# An antibody Fv against a halobacterial site-specific integrase

The surface this antibody covers on its target, a site-specific integrase from Halobacteria, is built from several helices and their adjoining loops. It mixes aromatic side chains with charged and polar ones. All structures and binding effects described here are predictions, and none has been measured.

Target sequence: MPRADVDVPDRPDDAPGVRDVEYWLGVYKTVDDVPDRYRLESFEARFRDEDTWGEYLATRDDLAESTKKNSWYPCGDRFKKYMREEVGRHHALPHPEDVEAYLAHIRDGGYSIKVTERSDNTVYYQHLSPLKTFFNWLVHHVDYPHVYNPILLAGHAGGVTREVWYWQTDYKPDYGDRNDE

Starting design: VH: QVQLVQSGAEVKKPGSSVKVSCKASGGLFRSDFISWVRQAPGQGLEWMGWIDVEEDTPNYAQKFQGRVIITADESSNTAYMELNSLKSEDTAVYYCAKGIEFKYGGKTHVNPFAFDIWGQGTMVTVSS VL: DIVLTQTPLSLPVSLGDQASISCRSSQSYVEYDDDTQFHWYLQKPGQSPKLLIYKVSNRASGVPDRFSGSGSGTDFTLKISRVEAEDLGVYFCSQLFQFPPLTFGAGTKLELK

Computed backbone of the complex, before any changes:
Amino acid sequence: MPRADVDVPDRPDDAPGVRDVEYWLGVYKTVDDVPDRYRLESFEARFRDEDTWGEYLATRDDLAESTKKNSWYPCGDRFKKYMREEVGRHHALPHPEDVEAYLAHIRDGGYSIKVTERSDNTVYYQHLSPLKTFFNWLVHHVDYPHVYNPILLAGHAGGVTREVWYWQTDYKPDYGDRNDE
Amino acid sequence: QVQLVQSGAEVKKPGSSVKVSCKASGGLFRSDFISWVRQAPGQGLEWMGWIDVEEDTPNYAQKFQGRVIITADESSNTAYMELNSLKSEDTAVYYCAKGIEFKYGGKTHVNPFAFDIWGQGTMVTVSS
Amino acid sequence: DIVLTQTPLSLPVSLGDQASISCRSSQSYVEYDDDTQFHWYLQKPGQSPKLLIYKVSNRASGVPDRFSGSGSGTDFTLKISRVEAEDLGVYFCSQLFQFPPLTFGAGTKLELK
Repeated sequence: MPRADVDVPDRPDDAPGVRDVEYWLGVYKTVDDVPDRYRLESFEARFRDEDTWGEYLATRDDLAESTKKNSWYPCGDRFKKYMREEVGRHHALPHPEDVEAYLAHIRDGGYSIKVTERSDNTVYYQHLSPLKTFFNWLVHHVDYPHVYNPILLAGHAGGVTREVWYWQTDYKPDYGDRNDE
Repeated sequence: QVQLVQSGAEVKKPGSSVKVSCKASGGLFRSDFISWVRQAPGQGLEWMGWIDVEEDTPNYAQKFQGRVIITADESSNTAYMELNSLKSEDTAVYYCAKGIEFKYGGKTHVNPFAFDIWGQGTMVTVSS
Repeated sequence: DIVLTQTPLSLPVSLGDQASISCRSSQSYVEYDDDTQFHWYLQKPGQSPKLLIYKVSNRASGVPDRFSGSGSGTDFTLKISRVEAEDLGVYFCSQLFQFPPLTFGAGTKLELK
């Protein structure tokens, strides 16, 4: 469920700053702007039986073994499971609405036996950010058809994705007494 | 006020293990990452790893993979760092650290990567 | 692993001088992220490190405005407009590139001439 009291900036009209999700968008702001032949669901046959997440992780020589094992493989496994079981589409091919529903489920404690909800910190760093980097990789890779990042479109559309994005990019510390009432 | 209090100094023989504790008070623990950073005498800072307390998920610098175990106990607000197969070059001060807390939307959050609060340090001396 | 190269390693000053410390990352943030986790710390002898600047240019609480941080891409700078005695010690940069490992620079010792 989205958190009702998160202070999320309005969408900028003109020139977004680097903290705005809109700065990182390509030419397409919503799926409706995307011609049908470029929408990600059009590419299911291209990705059938491909472990695209695994291909991506093979390029990440900068990540330590424990980071891949403990964080990034589980991140991909959860997303693959969600896309297969709840959406019925390959994990490289979500709609922005699929991303939003997934991250909302994650924030509500989805796939955890330990917690009944997650902090926005955890949602960003363990769930949203790895997926964001995956789709950025696909968008910039010559062998893949991606012309938009569905994480960024989801953040533009609103909801939990946008709330979590702006938690990370717009935070300011409160350095008074940390235990002040 | 936010504090991290570490266990006392240790003297160890090569090949043994050490387990340092880090008790947090006065801040967010569950939604934080607790990092471990060491500093050999006269040397710089070296990040060893952290634990995402909420996800119970440690990540380690590759150098320490296989020798370090980082855990957390939410019931006592305490993180632990265990370093195995000690060598003389492991002689260092070991710090735990937690991220800067901030308020956003009426709630307190943490940036776990800007280490605002540090423990007092635990000297571990490894000598034969 | 991303390497942070600090220069100079030692910076002798007189009180009241302007000081500038550089930190260069072996990899650019521009490719990956709007979230620049680049920070500066000061460590005085016998003390734990103290956070000065977080996310490139934001002063931590209680840090005087004579400290400023700037930079982008691979190059980051800490400036002290007028060095005071309490500013002496070793300065470390740190950065995180998307996800662990977090790395530190080797340190710059700010000391009296």

Antibody residues are marked HC (heavy chain) or LC (light chain) and numbered sequentially along each chain, not by an antibody scheme. Residues without a chain label belong to the target. Each mutant is made from the working design, the best so far, and compared with it.

## The base of HC CDR3 and the HC CDR2 loop

The first mutant, HC D116A, removes a carboxylate that only grazes the target's Y175. The predicted effect is neutral, and the starting design stays in place. Alanine keeps no steady contact with the target, so the acid probably contributes little.

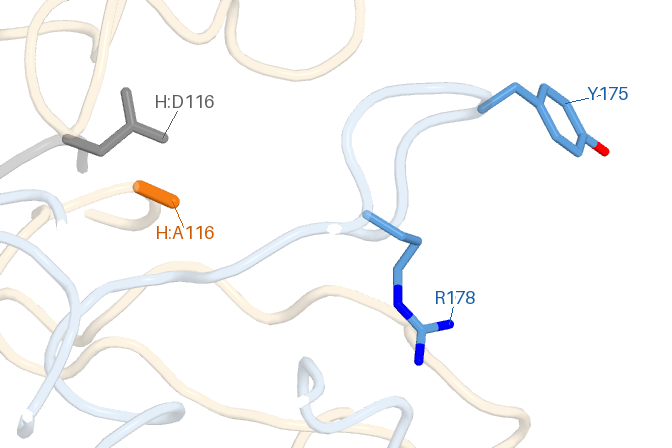
HC D116A is shown near the target's Y175 and R178, with the old side chain gray, the new one orange and target residues blue. In every panel, a dashed line is a polar contact in that particular model; the text follows the consensus of the predictions, so the two can differ.

HC D116F puts an aromatic ring at the same marginal contact with Y175. The calculation strongly disfavors it, and the complex can no longer be modelled with confidence. A bulky, rigid ring may fit poorly at the base of the loop.

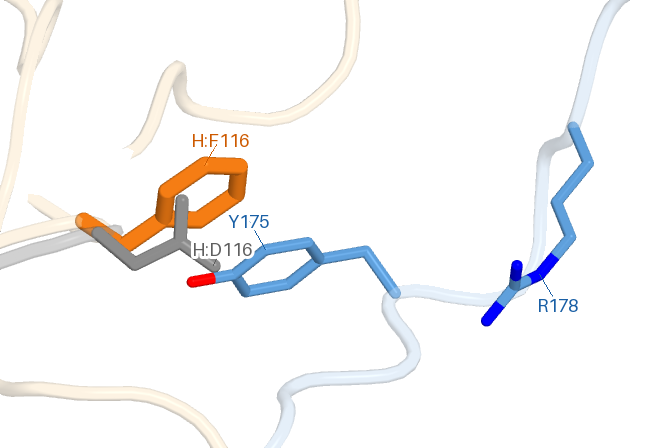
HC D116F is shown with the target's Y175 and R178.

HC P58N replaces a CDR2 proline whose backbone hydrogen-bonds to N70. The predicted effect is strongly negative, and no reliable binding geometry emerges. Asparagine could in principle make the same backbone bond, so proline's likely value lies in holding the chain in shape.

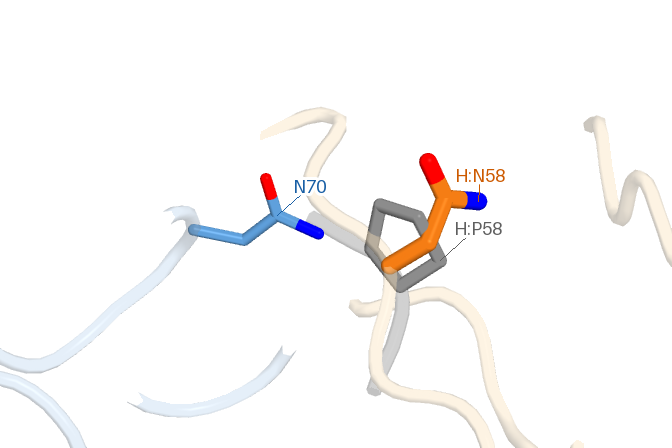
HC P58N is shown beside the target's N70.

HC E55S shortens a glutamate that lies against R118 and T122, forms a salt bridge with R118 and hydrogen-bonds to H127. This mutant is far inferior by the score, and its placement on the target is uncertain. Serine presumably lacks both the reach and the charge to serve these partners.

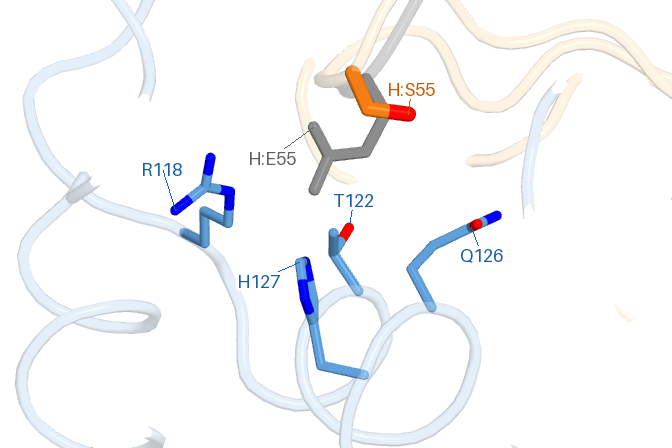
HC E55S is shown with the target's R118, T122, Q126 and H127.

Next door, HC E54F replaces a glutamate that rests against R118 and S119 and hydrogen-bonds to T122 and to both the side chain and backbone of S119. It is heavily disfavored, leaving no dependable model of the complex. A phenyl ring cannot replace those bonds and probably crowds a polar site.

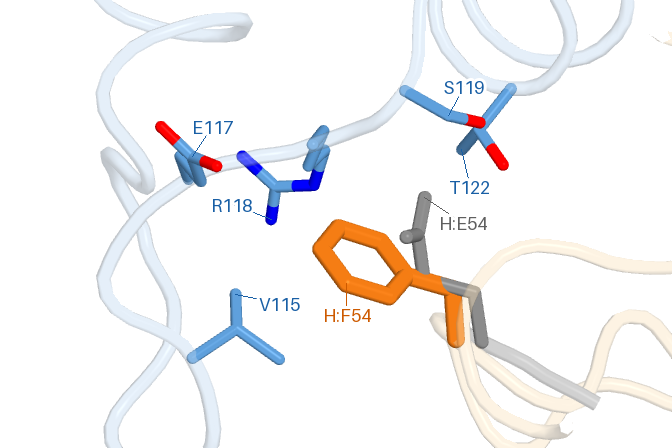
HC E54F is shown among the target's V115, E117, R118, S119 and T122.

## Loops on the target's flanks

HC D116K reverses the charge of the aspartate that brushes Y175. The score is essentially unchanged. Lysine finds no lasting partner, and HC P112 loses contact with N121. Since aspartate, alanine and flexible lysine fare alike, phenylalanine's trouble here is probably its shape.

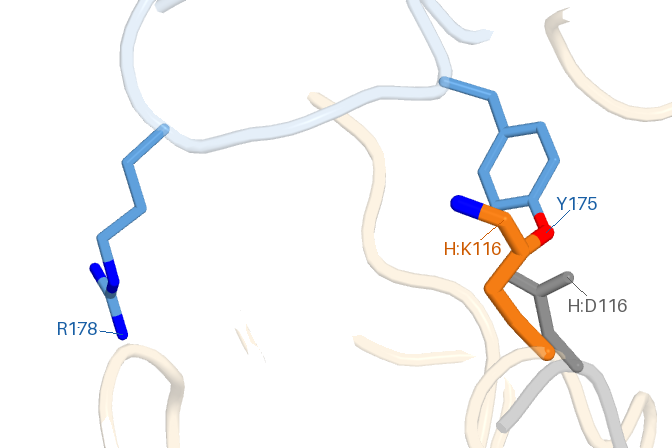
HC D116K is shown near the target's Y175 and R178.

HC Y104V trims a CDR3 tyrosine that lies against V6 and D7 and hydrogen-bonds to the D7 backbone. The calculation shows no preference. Valine only skims R178, and HC P112 again leaves N121. The tyrosine's contacts with the target's N-terminal segment appear dispensable, perhaps because that segment is mobile.

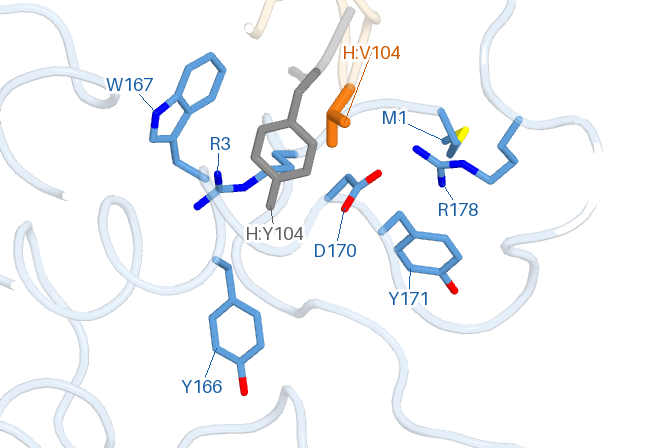
HC Y104V is shown with the target's M1, R3, Y166, W167, D170, Y171 and R178.

HC T57K lengthens a CDR2 threonine that sits against N70. The predicted effect is sharply negative, with no trustworthy arrangement of the two proteins. A long cation may be hard to accommodate where the compact threonine fits. The starting design is still the working design.

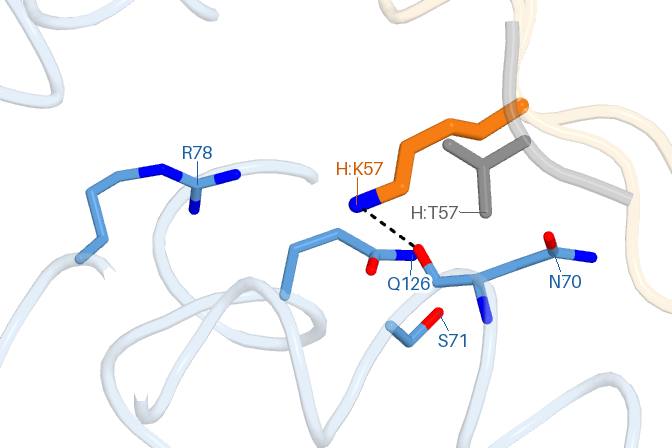
HC T57K is shown with the target's N70, S71, R78 and Q126.

LC D33G removes the side chain of a CDR1 aspartate that forms a salt bridge with K132. The mutant is superior by the score and becomes the working design.

The glycine backbone hydrogen-bonds to Q168. Around it, the LC Y32 backbone gains a bond to K132 and LC D34 gains one to Y124, while LC D35 loses its bond to Y125. Farther off, HC Q65 settles against E65. Glycine permits backbone angles that other residues resist, and it probably lets this acidic loop reseat itself in a way worth more than the original salt bridge.

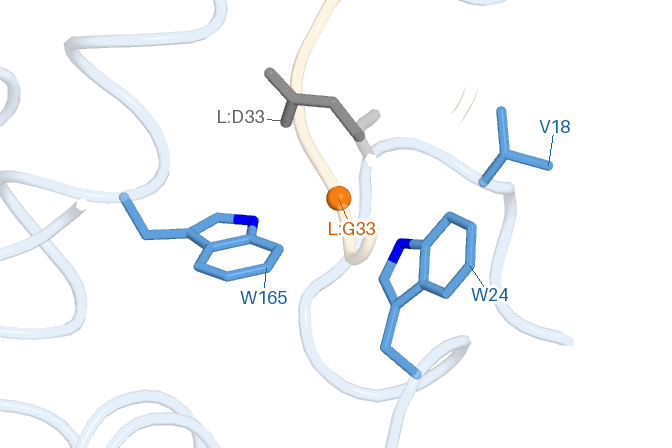
LC D33G is shown with the target's V18, W24 and W165, the old binder laid onto the new pose.

## The central cleft and its rim

In the new working design, HC K107 lies against D5 and forms a salt bridge with it, close to the like charge of R3. HC K107R keeps that positive charge, and its predicted effect is negative. Arginine makes the same contacts, while HC Y104 loses D7 and LC D35 loses T169. The local contacts do not explain the result, though the larger group may displace neighbors.

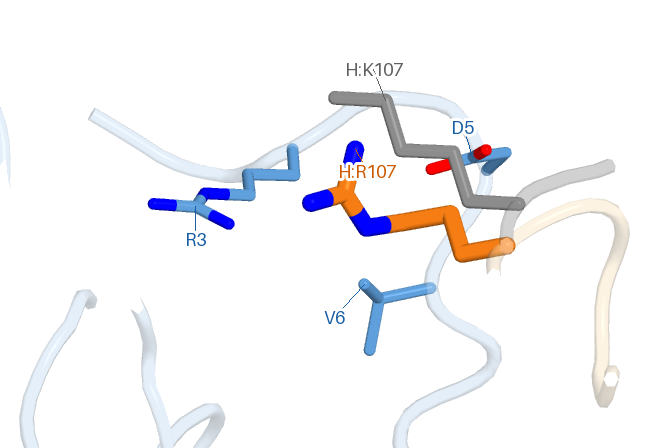
HC K107R is shown with the target's R3, D5 and V6.

HC P112N replaces a CDR3 proline that rests against N121. The calculation disfavors it. Asparagine hydrogen-bonds to N121, but the HC S31 backbone loses its own bond to that residue. LC Y32 also loses a bond to N136, and LC K55 its contact with D170. One polar bond seems merely to replace another, at the likely cost of loop rigidity.

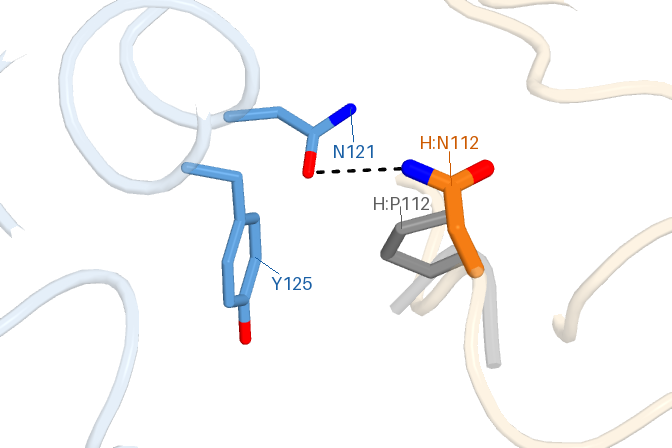
HC P112N is shown beside the target's N121 and Y125.

HC F33H exchanges a CDR1 phenylalanine lying against Y125 for a smaller, polar ring. The score stays about level, so the phenylalanine remains. Histidine just reaches N121. Meanwhile HC Y104 trades D7 and K172 for V6, Y166 and a bond to the E163 backbone, which may offset the lost aromatic contact.

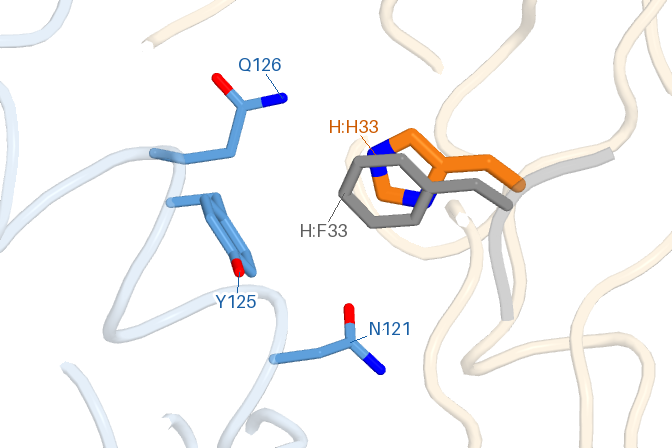
HC F33H is shown with the target's N121, Y125 and Q126.

LC D35N neutralizes an aspartate that now forms a salt bridge with R19 and touches T169. This mutant is inferior by the score. Asparagine lies against Q168 and T169 and makes backbone-mediated hydrogen bonds with Q168, and HC Y104 gains Y175. However, the salt bridge is gone, as is the bond from LC Y32 to N136. Because the two side chains are nearly the same size, the missing charge is the likely cause.

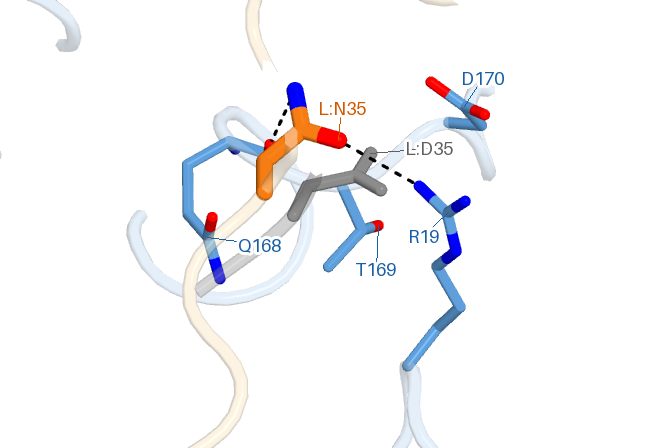
LC D35N is shown with the target's R19, Q168, T169 and D170.

HC F102H alters a CDR3 phenylalanine that leans on K172. The predicted effect is negligible, and the edit is not kept. Histidine makes only glancing contact with D170, while HC Q65 loses E65 and HC Y104 loses D7. This position seems to accept either ring.

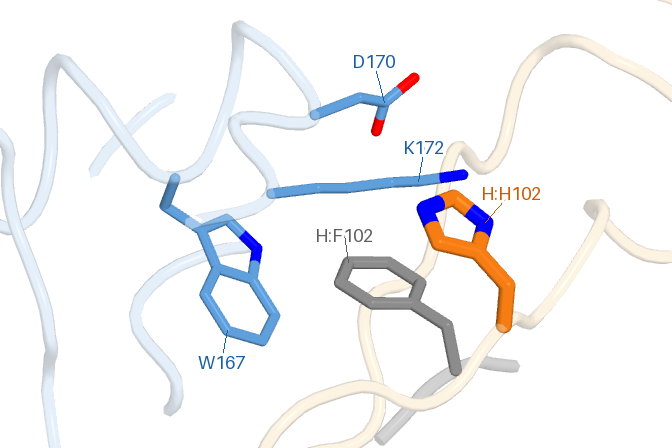
HC F102H is shown with the target's W167, D170 and K172.

HC V110P replaces a CDR3 valine in faint contact with N121 and W167. It is disfavored by the calculation. Proline sits more fully against W167, while HC Q65 loses E65. Proline also removes a backbone NH and restricts the chain, which may strain the loop more than the added contact repays.

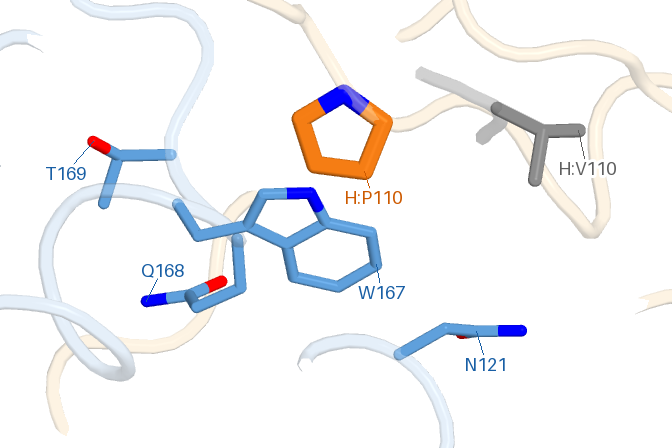
HC V110P is shown with the target's N121, W167, Q168 and T169.

## Along the target's T122–K132 stretch

HC D52V replaces a CDR2 aspartate that hydrogen-bonds to T122 and Q126. The predicted effect is positive, and the mutant becomes the working design, retaining LC D33G.

Valine lies against Q126 without those bonds. HC Y104 gains V6 and loses K172, and LC K55 loses D170. Shielding a carboxylate from water is costly, and two neutral partners may not repay that cost. A nonpolar side chain of similar size would avoid it, and also thins the negative charge beside HC E54 and HC E55.

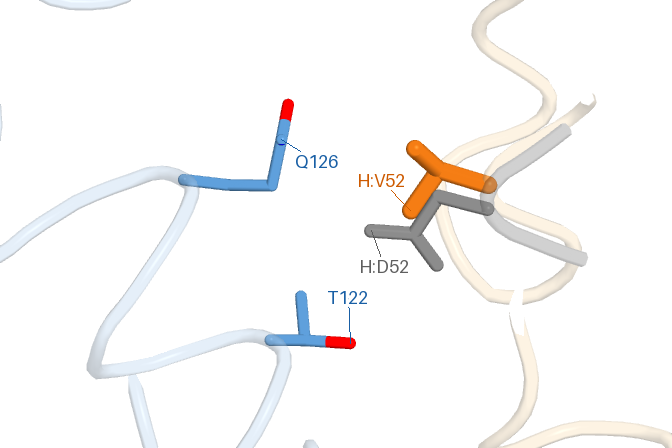
HC D52V is shown with the target's T122 and Q126.

LC D34Q replaces an aspartate that hydrogen-bonds to Y124 and forms a salt bridge with K132. The calculation rates the two about equally, so the aspartate stays. Glutamine keeps the Y124 bond, and LC E31 takes over the salt bridge, which probably compensates. HC Y104 loses V6, and HC P112 loses N121.

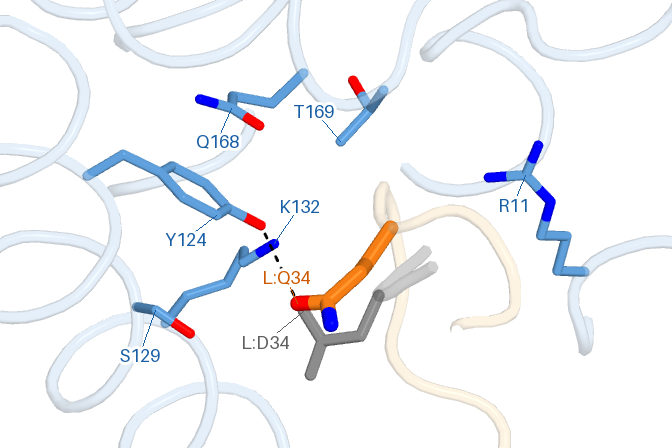
LC D34Q is shown with the target's R11, Y124, S129, K132, Q168 and T169.

## The interface as a whole

The best design overall is HC D52V + LC D33G. It is far superior to the starting design by the score, and its interface is predicted with confidence.

Final design: VH: QVQLVQSGAEVKKPGSSVKVSCKASGGLFRSDFISWVRQAPGQGLEWMGWIVVEEDTPNYAQKFQGRVIITADESSNTAYMELNSLKSEDTAVYYCAKGIEFKYGGKTHVNPFAFDIWGQGTMVTVSS VL: DIVLTQTPLSLPVSLGDQASISCRSSQSYVEYGDDTQFHWYLQKPGQSPKLLIYKVSNRASGVPDRFSGSGSGTDFTLKISRVEAEDLGVYFCSQLFQFPPLTFGAGTKLELK

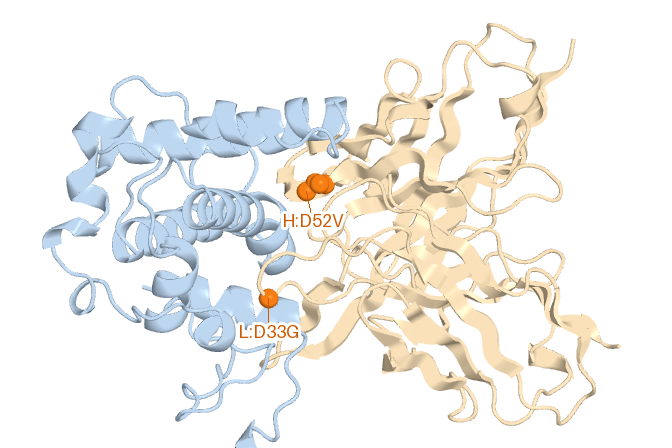
The final complex is shown with the target pale blue, the binder pale orange and the side chains that differ from the start as orange spheres.

The predictions favor an HC CDR2 that keeps glutamates at HC 54 and HC 55 for the polar patch of R118, S119, T122 and H127. They also favor compact HC T57 and rigid HC P58 against N70, and a small nonpolar residue at HC 52 against Q126.

In LC CDR1, they favor glycine at LC 33 and an acid at LC 35 facing R19. LC 34 can bond to Y124 as either an acid or an amide. In the final model, LC Y32 nestles among W24, K132, N136, H140 and L152, and LC F99 meets L63, W72, S129 and T133, although neither position is tested by an edit.

HC CDR3 tolerates smaller residues at HC 102 and HC 104, but the calculation prefers HC K107, HC V110 and HC P112 to the alternatives tried. It counts against phenylalanine at HC 54 or HC 116, serine at HC 55, lysine at HC 57, asparagine in place of either tested proline, and a neutral amide at LC 35. On this surface, an added contact is not enough, and the predictions appear to reward side chains that suit both their local partners and the shape of their loop.